The binder covers a mostly helical patch on a transcriptional regulator from Twortvirinae, where exposed hydrophobic side chains lie among charged ones and beside a short stretch of loop. The binder is a 125-residue nanobody, and the target sequence may represent a single domain.

Target sequence: MKRMEFEKGESTKQAVEKAVEKYLAKQDRLVPVKEAYEVLSQTNATVARMTYEGFEKIAREQLTEHAMKYM

Starting nanobody: QVQLVESGGGSVQAGGSLRLSCAASGSTLDPDAMGWFRQAPGKEREGVAALLVSTGRTYYADSVKGRFTVSLDNAKNTVYLQMNSLKPEDTALYYCAAFDFSSRRVGGQEAWNYWGQGTQVTVSA

A model of the two together, with the target as the first chain:
């Protein structure tokens, strides 16, 4: 069993994925990648220090999956 | 430069089956998802089925769950819609579409940027 207690940090990828998941839980529509980046870069420290391209690479699959639920 | 070409439409009696195909020409298309939509006369276009290319996960409208199956043949760059137990209310023009967030035309709220011409499906009672 993998322990996650007391780890000092999470990877950049994990942090972005969690932030996107939390944000999308409140959204009942397609969320453009640009819009998600604009919101999260202002509200999440990890995303704030990323380029749009870096964010898109990590978040793209999650945003696409969410969009399929609301096609 | 990218074209989606549908085939397989036609007329069948209720309870019958059809298989739609959608081939992507210009083999450089790398969509995030492939999907099928339909539009009946006087109604808004609605999503029918989609497949997420990275995972193979599929999504269906409630009205078609258990009857329709979307699938992808990566070797042929072709997406299919197997339609079983067809009903008269499935009568519509069916469109194949590609979902691509990286398209320059994704600036708005929709990333379904590539569309086929549509293929007619008619189901008689």

All structures and binding effects here are computed, and none is an experimental measurement. Residues are numbered sequentially along each chain, without an antibody numbering scheme.

At the start, the nanobody's CDR1 loop meets target Arg60, Thr64 and Met68, while CDR2 makes polar contacts with target Glu61 and Glu65. CDR3 lays three aromatic side chains, Phe99, Phe101 and Trp112, across the patch. Each variant is made from and compared with the baseline, the best design so far.

## Variant 1

Does p.Ala111Phe strengthen the nanobody's hold on the target? No, predicted binding gets far weaker. Ala111, in CDR3, only grazes target Leu30, and with phenylalanine there the complex cannot be modelled reliably. A light contact does not always mean spare room, and the ring may crowd either the interface or its own loop.

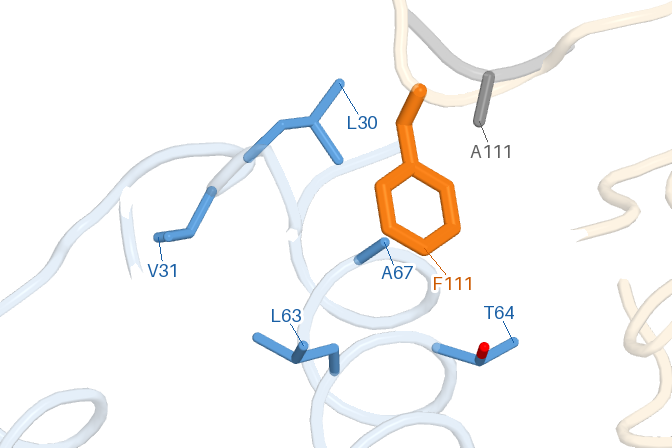
Close-up of p.Ala111Phe, with the old side chain gray, the new one orange, and target residues including Leu30 and Ala67 blue. Dashes in these pictures mark polar contacts in a single prediction; some don't hold up in repeat predictions, and the text doesn't count them.

## Variant 2

Does p.Arg57Lys with p.Phe101Pro retain, exceed or fall short of the baseline's binding? It falls far short in the prediction. In CDR2, lysine keeps arginine's salt bridge to target Glu65. In CDR3, Phe101 rests against target Val33, Arg60, Leu63 and Thr64, whereas proline reaches only Arg60. Binder Phe99 also loses target Leu30, although binder Asp32 gains a hydrogen bond to target Thr64. Losing the aromatic ring is the likelier cause, but neither substitution is tested alone.

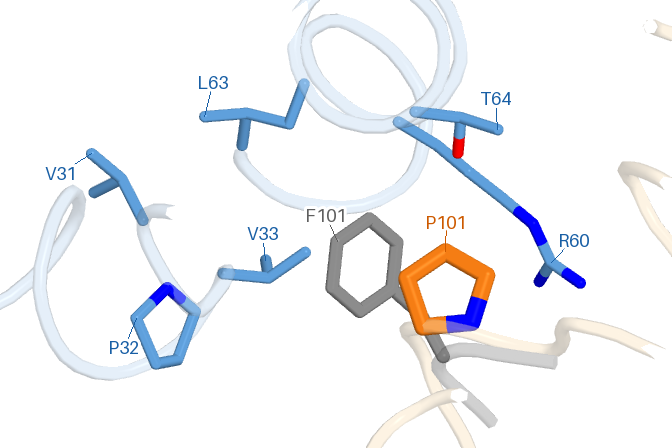
The p.Phe101Pro site with target Val33, Arg60, Leu63 and Thr64.

## Variant 3

Is p.Leu52Arg a gain, a loss or a wash? It is a large predicted loss. Arginine keeps this CDR2 position's contact with target Thr64 and adds a salt bridge to target Glu61. However, binder Ser54 loses its hydrogen bond to that glutamate, and binder Asp32 stops packing against target Thr64. The new charge pair seems to come at its neighbors' expense.

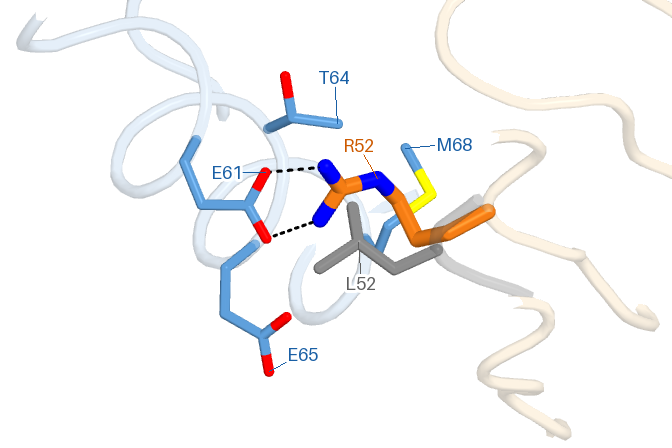
The p.Leu52Arg site with target Glu61, Thr64, Glu65 and Met68.

## Variant 4

Would a variant with p.Phe99Glu and p.Gln109Glu outcompete the baseline? No, it is expected to lose badly. Within CDR3, Phe99 lies against target Leu30, Thr64, Ala67 and Met68, while Gln109 skims target Leu30 and Pro32. No dependable bound arrangement emerges for the variant. Burying a carboxylate on Phe99's largely nonpolar footprint is probably costly, though the second glutamate may contribute.

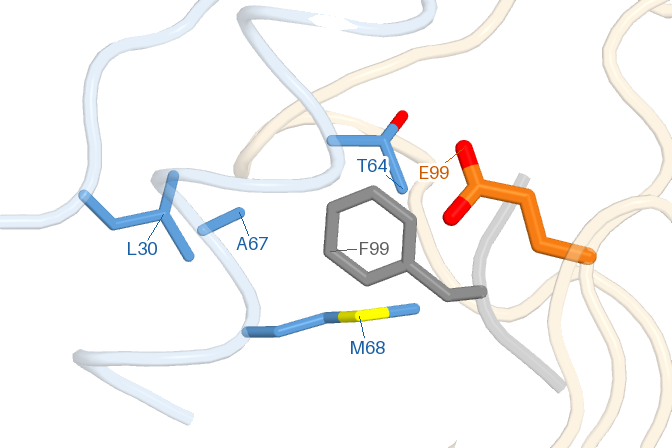
The p.Phe99Glu site with target Leu30, Thr64, Ala67 and Met68.

## Variant 5

Does p.Ala33Tyr hurt or help? It hurts predicted binding severely. The methyl group of Ala33, in CDR1, sits against target Met68, and with tyrosine the nanobody's placement becomes uncertain. Where alanine already reaches the target, a phenol ring may simply not fit.

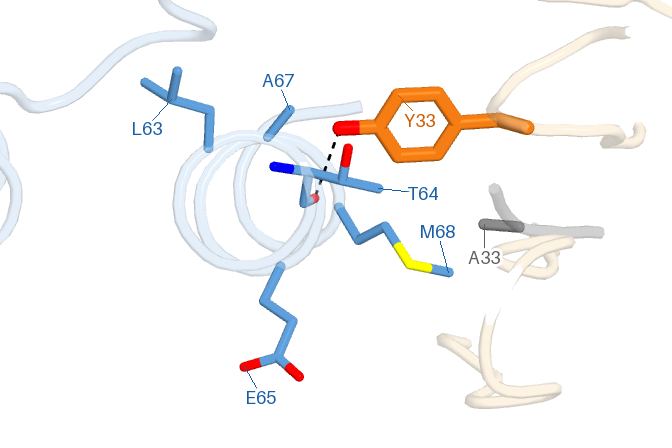
The p.Ala33Tyr site with target Thr64, Ala67 and Met68.

## Variant 6

Is p.Thr55Arg bad news for binding? No, it is neutral news in the model. Thr55, in CDR2, hardly meets target Glu61, whereas arginine packs against it and forms a salt bridge. The attraction may only repay the cost of shedding water and ordering a flexible side chain. The baseline keeps threonine.

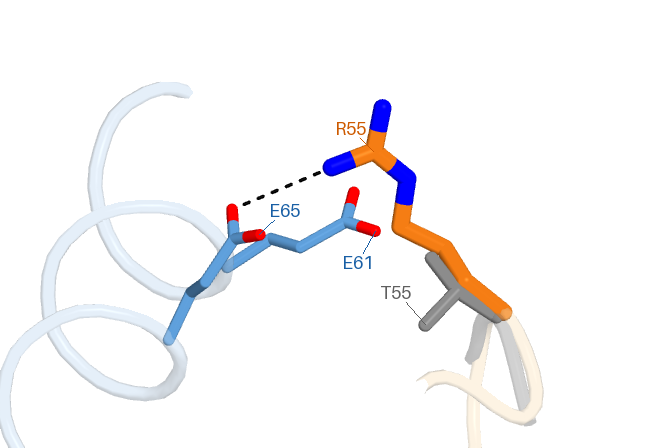
The p.Thr55Arg site with target Glu61 and Glu65.

## Variant 7

Do p.Thr55Ser and p.Ala111Val together tighten the nanobody's grip? No, computed binding gets much weaker. The original residues only brush target Glu61 and Leu30, respectively, and the variant has no trustworthy docked structure. Given the result with phenylalanine at binder position 111, valine's extra bulk is the stronger suspect, but this pair cannot clear the serine.

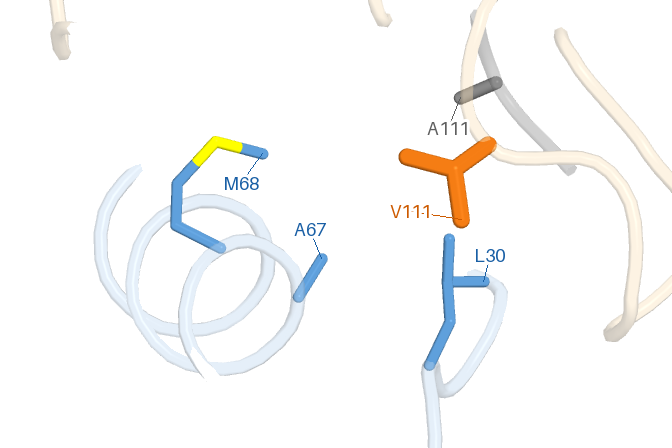
The p.Ala111Val site, with the variant laid onto the baseline's pose, beside target Leu30, Ala67 and Met68.

## Variant 8

Does p.Tyr59Ala match, exceed or fall short of the baseline? Its predicted binding falls short. Tyr59, in CDR2, hydrogen-bonds to target Glu65 and packs against Glu65, Met68 and Lys69, of which alanine keeps only Met68. Binder Leu52 and Arg57 gain packing with target Met68 and Glu65, respectively, but binder Phe99 and Trp112 both lose Met68. The rearrangement apparently does not make up for trimming this side chain to a methyl group.

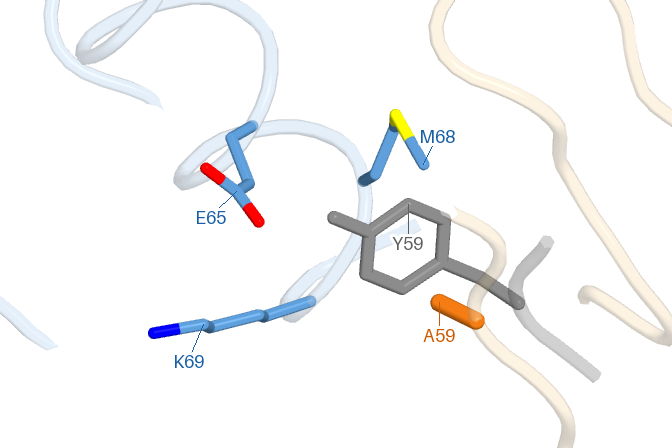
The p.Tyr59Ala site with target Glu65, Met68 and Lys69.

## Variant 9

What about p.Leu52His: gain, loss or wash? The model gives a loss. Histidine extends this CDR2 position's reach from target Thr64 to Glu65 and Met68, and binder Thr55 and Glu110 pick up target Glu61 and Val33, respectively. Yet binder Ser54 and Tyr59 lose their hydrogen bonds to the target glutamates, and binder Phe99 loses target Met68. Those interactions may be worth more than the added packing.

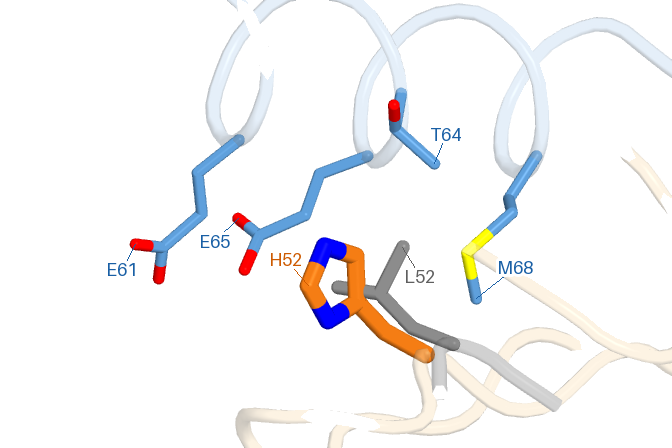
The p.Leu52His site with target Glu61, Thr64, Glu65 and Met68.

## Variant 10

Would the p.Leu52Met variant outcompete the baseline? Plausibly not, as they look evenly matched in the prediction. Methionine keeps leucine's contact with target Thr64 and adds Glu65. A flexible, nonpolar replacement seems to fit without upsetting nearby hydrogen bonds, but it offers no clear advantage, and leucine stays.

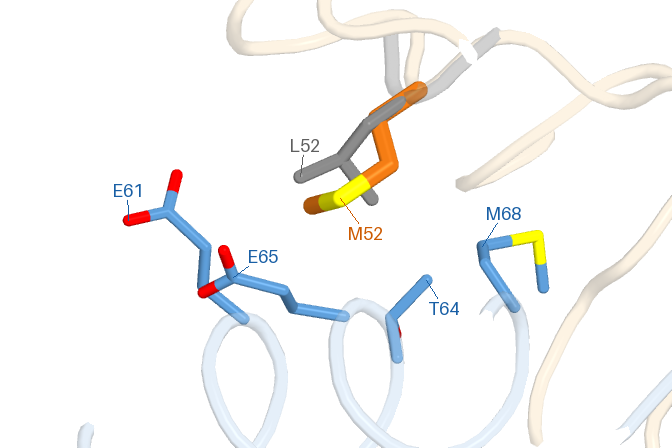
The p.Leu52Met site with target Glu61, Thr64, Glu65 and Met68.

## Variant 11

Does p.Ala111Ile help or hurt? It greatly hurts predicted binding. Alanine makes only glancing contact with target Leu30, and the isoleucine variant yields no convincing complex. All three variants with a larger residue here fare poorly, suggesting that this part of CDR3 needs a small side chain.

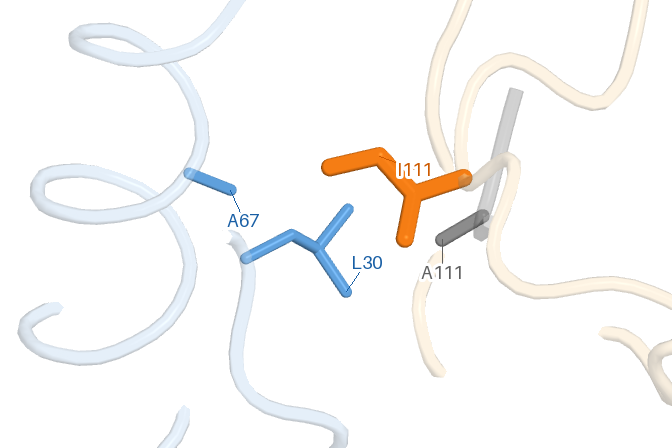
The p.Ala111Ile site with target Leu30 and Ala67.

## Variant 12

Is p.Glu110Asp with p.Trp112Tyr bad news? Yes, modelled binding suffers heavily. In CDR3, Glu110 has no consistent partner on the target, while Trp112 covers target Met68 and Met71. The variant cannot be placed with confidence. Tyrosine may cover the methionines less well than the broader indole, or the shorter aspartate may disturb the loop.

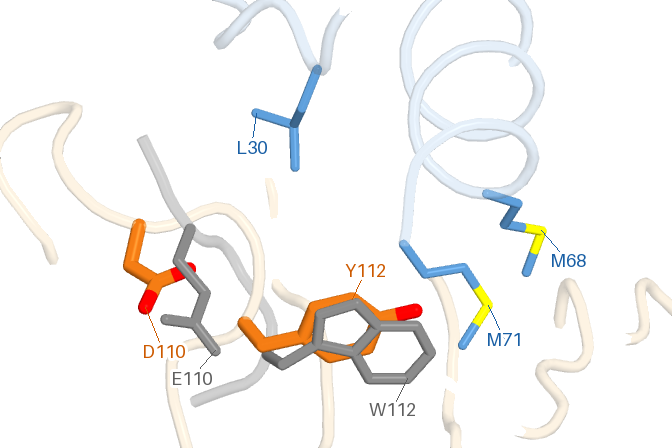
The p.Trp112Tyr and p.Glu110Asp sites with target Leu30, Met68 and Met71.

## Variant 13

Do p.Thr55Ser and p.Phe101Trp strengthen the nanobody's hold? Yes, they strengthen predicted binding, and both enter the baseline. Serine, like threonine, scarcely reaches target Glu61. Tryptophan keeps phenylalanine's contacts with target Val33, Arg60, Leu63 and Thr64, adds Leu30 and Pro32, and hydrogen-bonds to Thr64. Binder Tyr59 meanwhile loses target Lys69.

An indole offers both a wider nonpolar face and a hydrogen-bond donor, which plausibly suits this junction of loop and helix. The contacts point to tryptophan, although no variant isolates its effect.

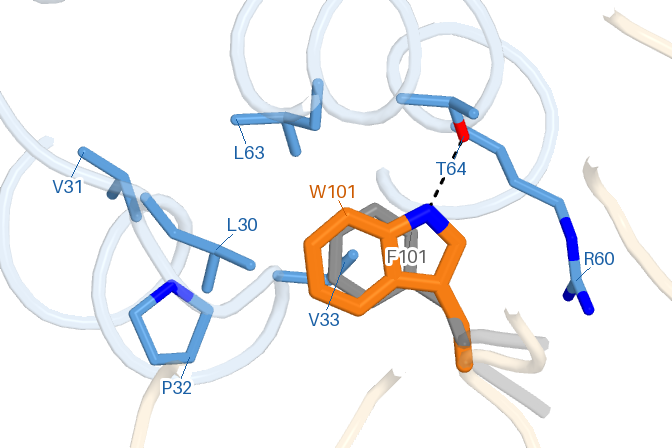
The p.Phe101Trp site with target Leu30, Pro32, Val33, Arg60, Leu63 and Thr64.

## Variant 14

Does p.Gly108Asp retain, exceed or fall short of the new baseline's binding? It is predicted to retain it. Gly108, in CDR3, lightly touches target Leu30 and Pro32, and aspartate makes no lasting contact. The position appears peripheral enough to tolerate a charge, and the substitution is not carried forward.

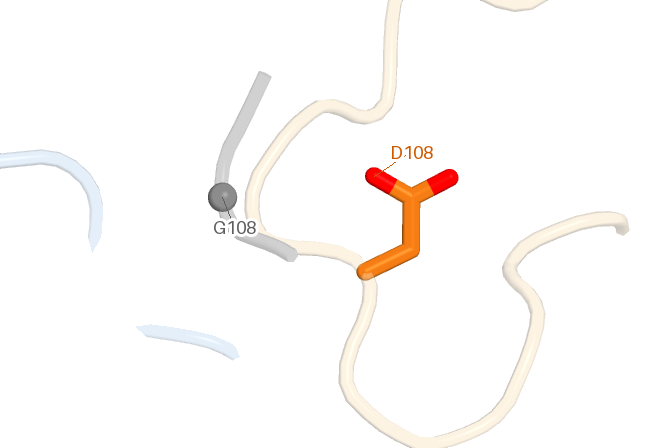
The p.Gly108Asp site, with the baseline laid onto the variant's pose and no target residue near enough to draw.

## Variant 15

Is p.Tyr59Asn a gain, a loss or a wash? It is a computed gain, and it joins the baseline. Going into this variant, binder Tyr59 packs only against target Met68, and asparagine does the same. Binder Leu52 gains target Glu61, while binder Phe99 and Trp112 lose target Met68.

The contacts do not explain the gain, since alanine here also keeps Met68 and brings the same two losses. Asparagine's size and polarity may matter, as may the different baselines.

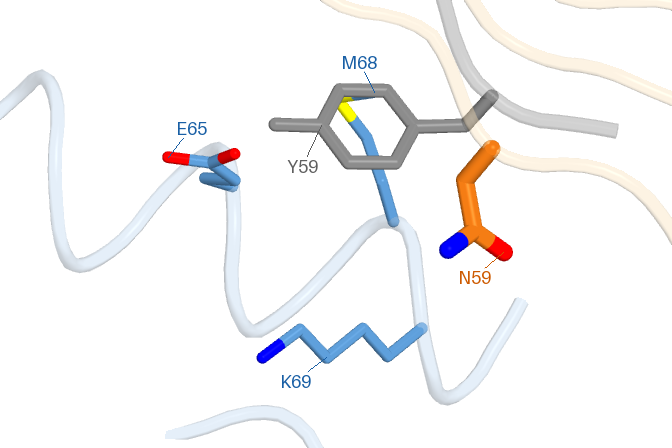
The p.Tyr59Asn site with target Glu65, Met68 and Lys69.

## Variant 16

Would a variant with p.Leu52Tyr and p.Ser54Lys outcompete the baseline? No, it is predicted to lose by a wide margin. In CDR2, Leu52 now lies against target Glu61, Thr64, Glu65 and Met68, and Ser54 hydrogen-bonds to target Glu61. With both enlarged, no reliable binding geometry emerges. Crowding against the helix is plausible, and either substitution could be responsible.

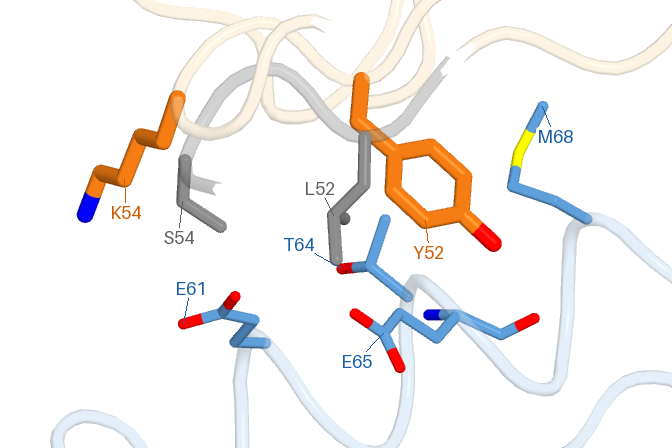
The p.Leu52Tyr and p.Ser54Lys sites with target Glu61, Thr64, Glu65 and Met68.

## What the target favors

The best design carries p.Thr55Ser, p.Tyr59Asn and p.Phe101Trp. It is predicted to bind better than the starting nanobody, with a confidently modelled interface.

Final nanobody: QVQLVESGGGSVQAGGSLRLSCAASGSTLDPDAMGWFRQAPGKEREGVAALLVSSGRTNYADSVKGRFTVSLDNAKNTVYLQMNSLKPEDTALYYCAAFDWSSRRVGGQEAWNYWGQGTQVTVSA

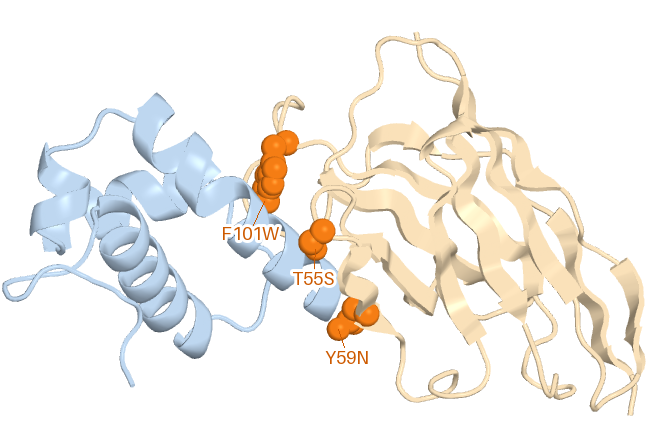
The final complex, with the target pale blue, the binder pale orange, and the side chains from p.Thr55Ser, p.Tyr59Asn and p.Phe101Trp as orange spheres.

The predictions favor large aromatic side chains in CDR3. Binder Trp101 spans the target's loop and helix, Phe99 covers target Leu30, Thr64 and Ala67, and binder Trp112 joins Phe37 and Ala50 around target Met71. Polar partners complete the interface: binder Asp32 for target Arg60, binder Ser54 for target Glu61, and binder Arg57 for target Glu65.

Elsewhere on the binder, they favor alanine at 33 and 111, leucine or methionine at 52, and asparagine at 59, at least alongside Ser55 and Trp101. Positions 55 and 108 appear more forgiving. The predictions argue against enlarging those two alanines, replacing the CDR3 aromatics with smaller or charged residues, and adding contacts at the cost of existing hydrogen bonds.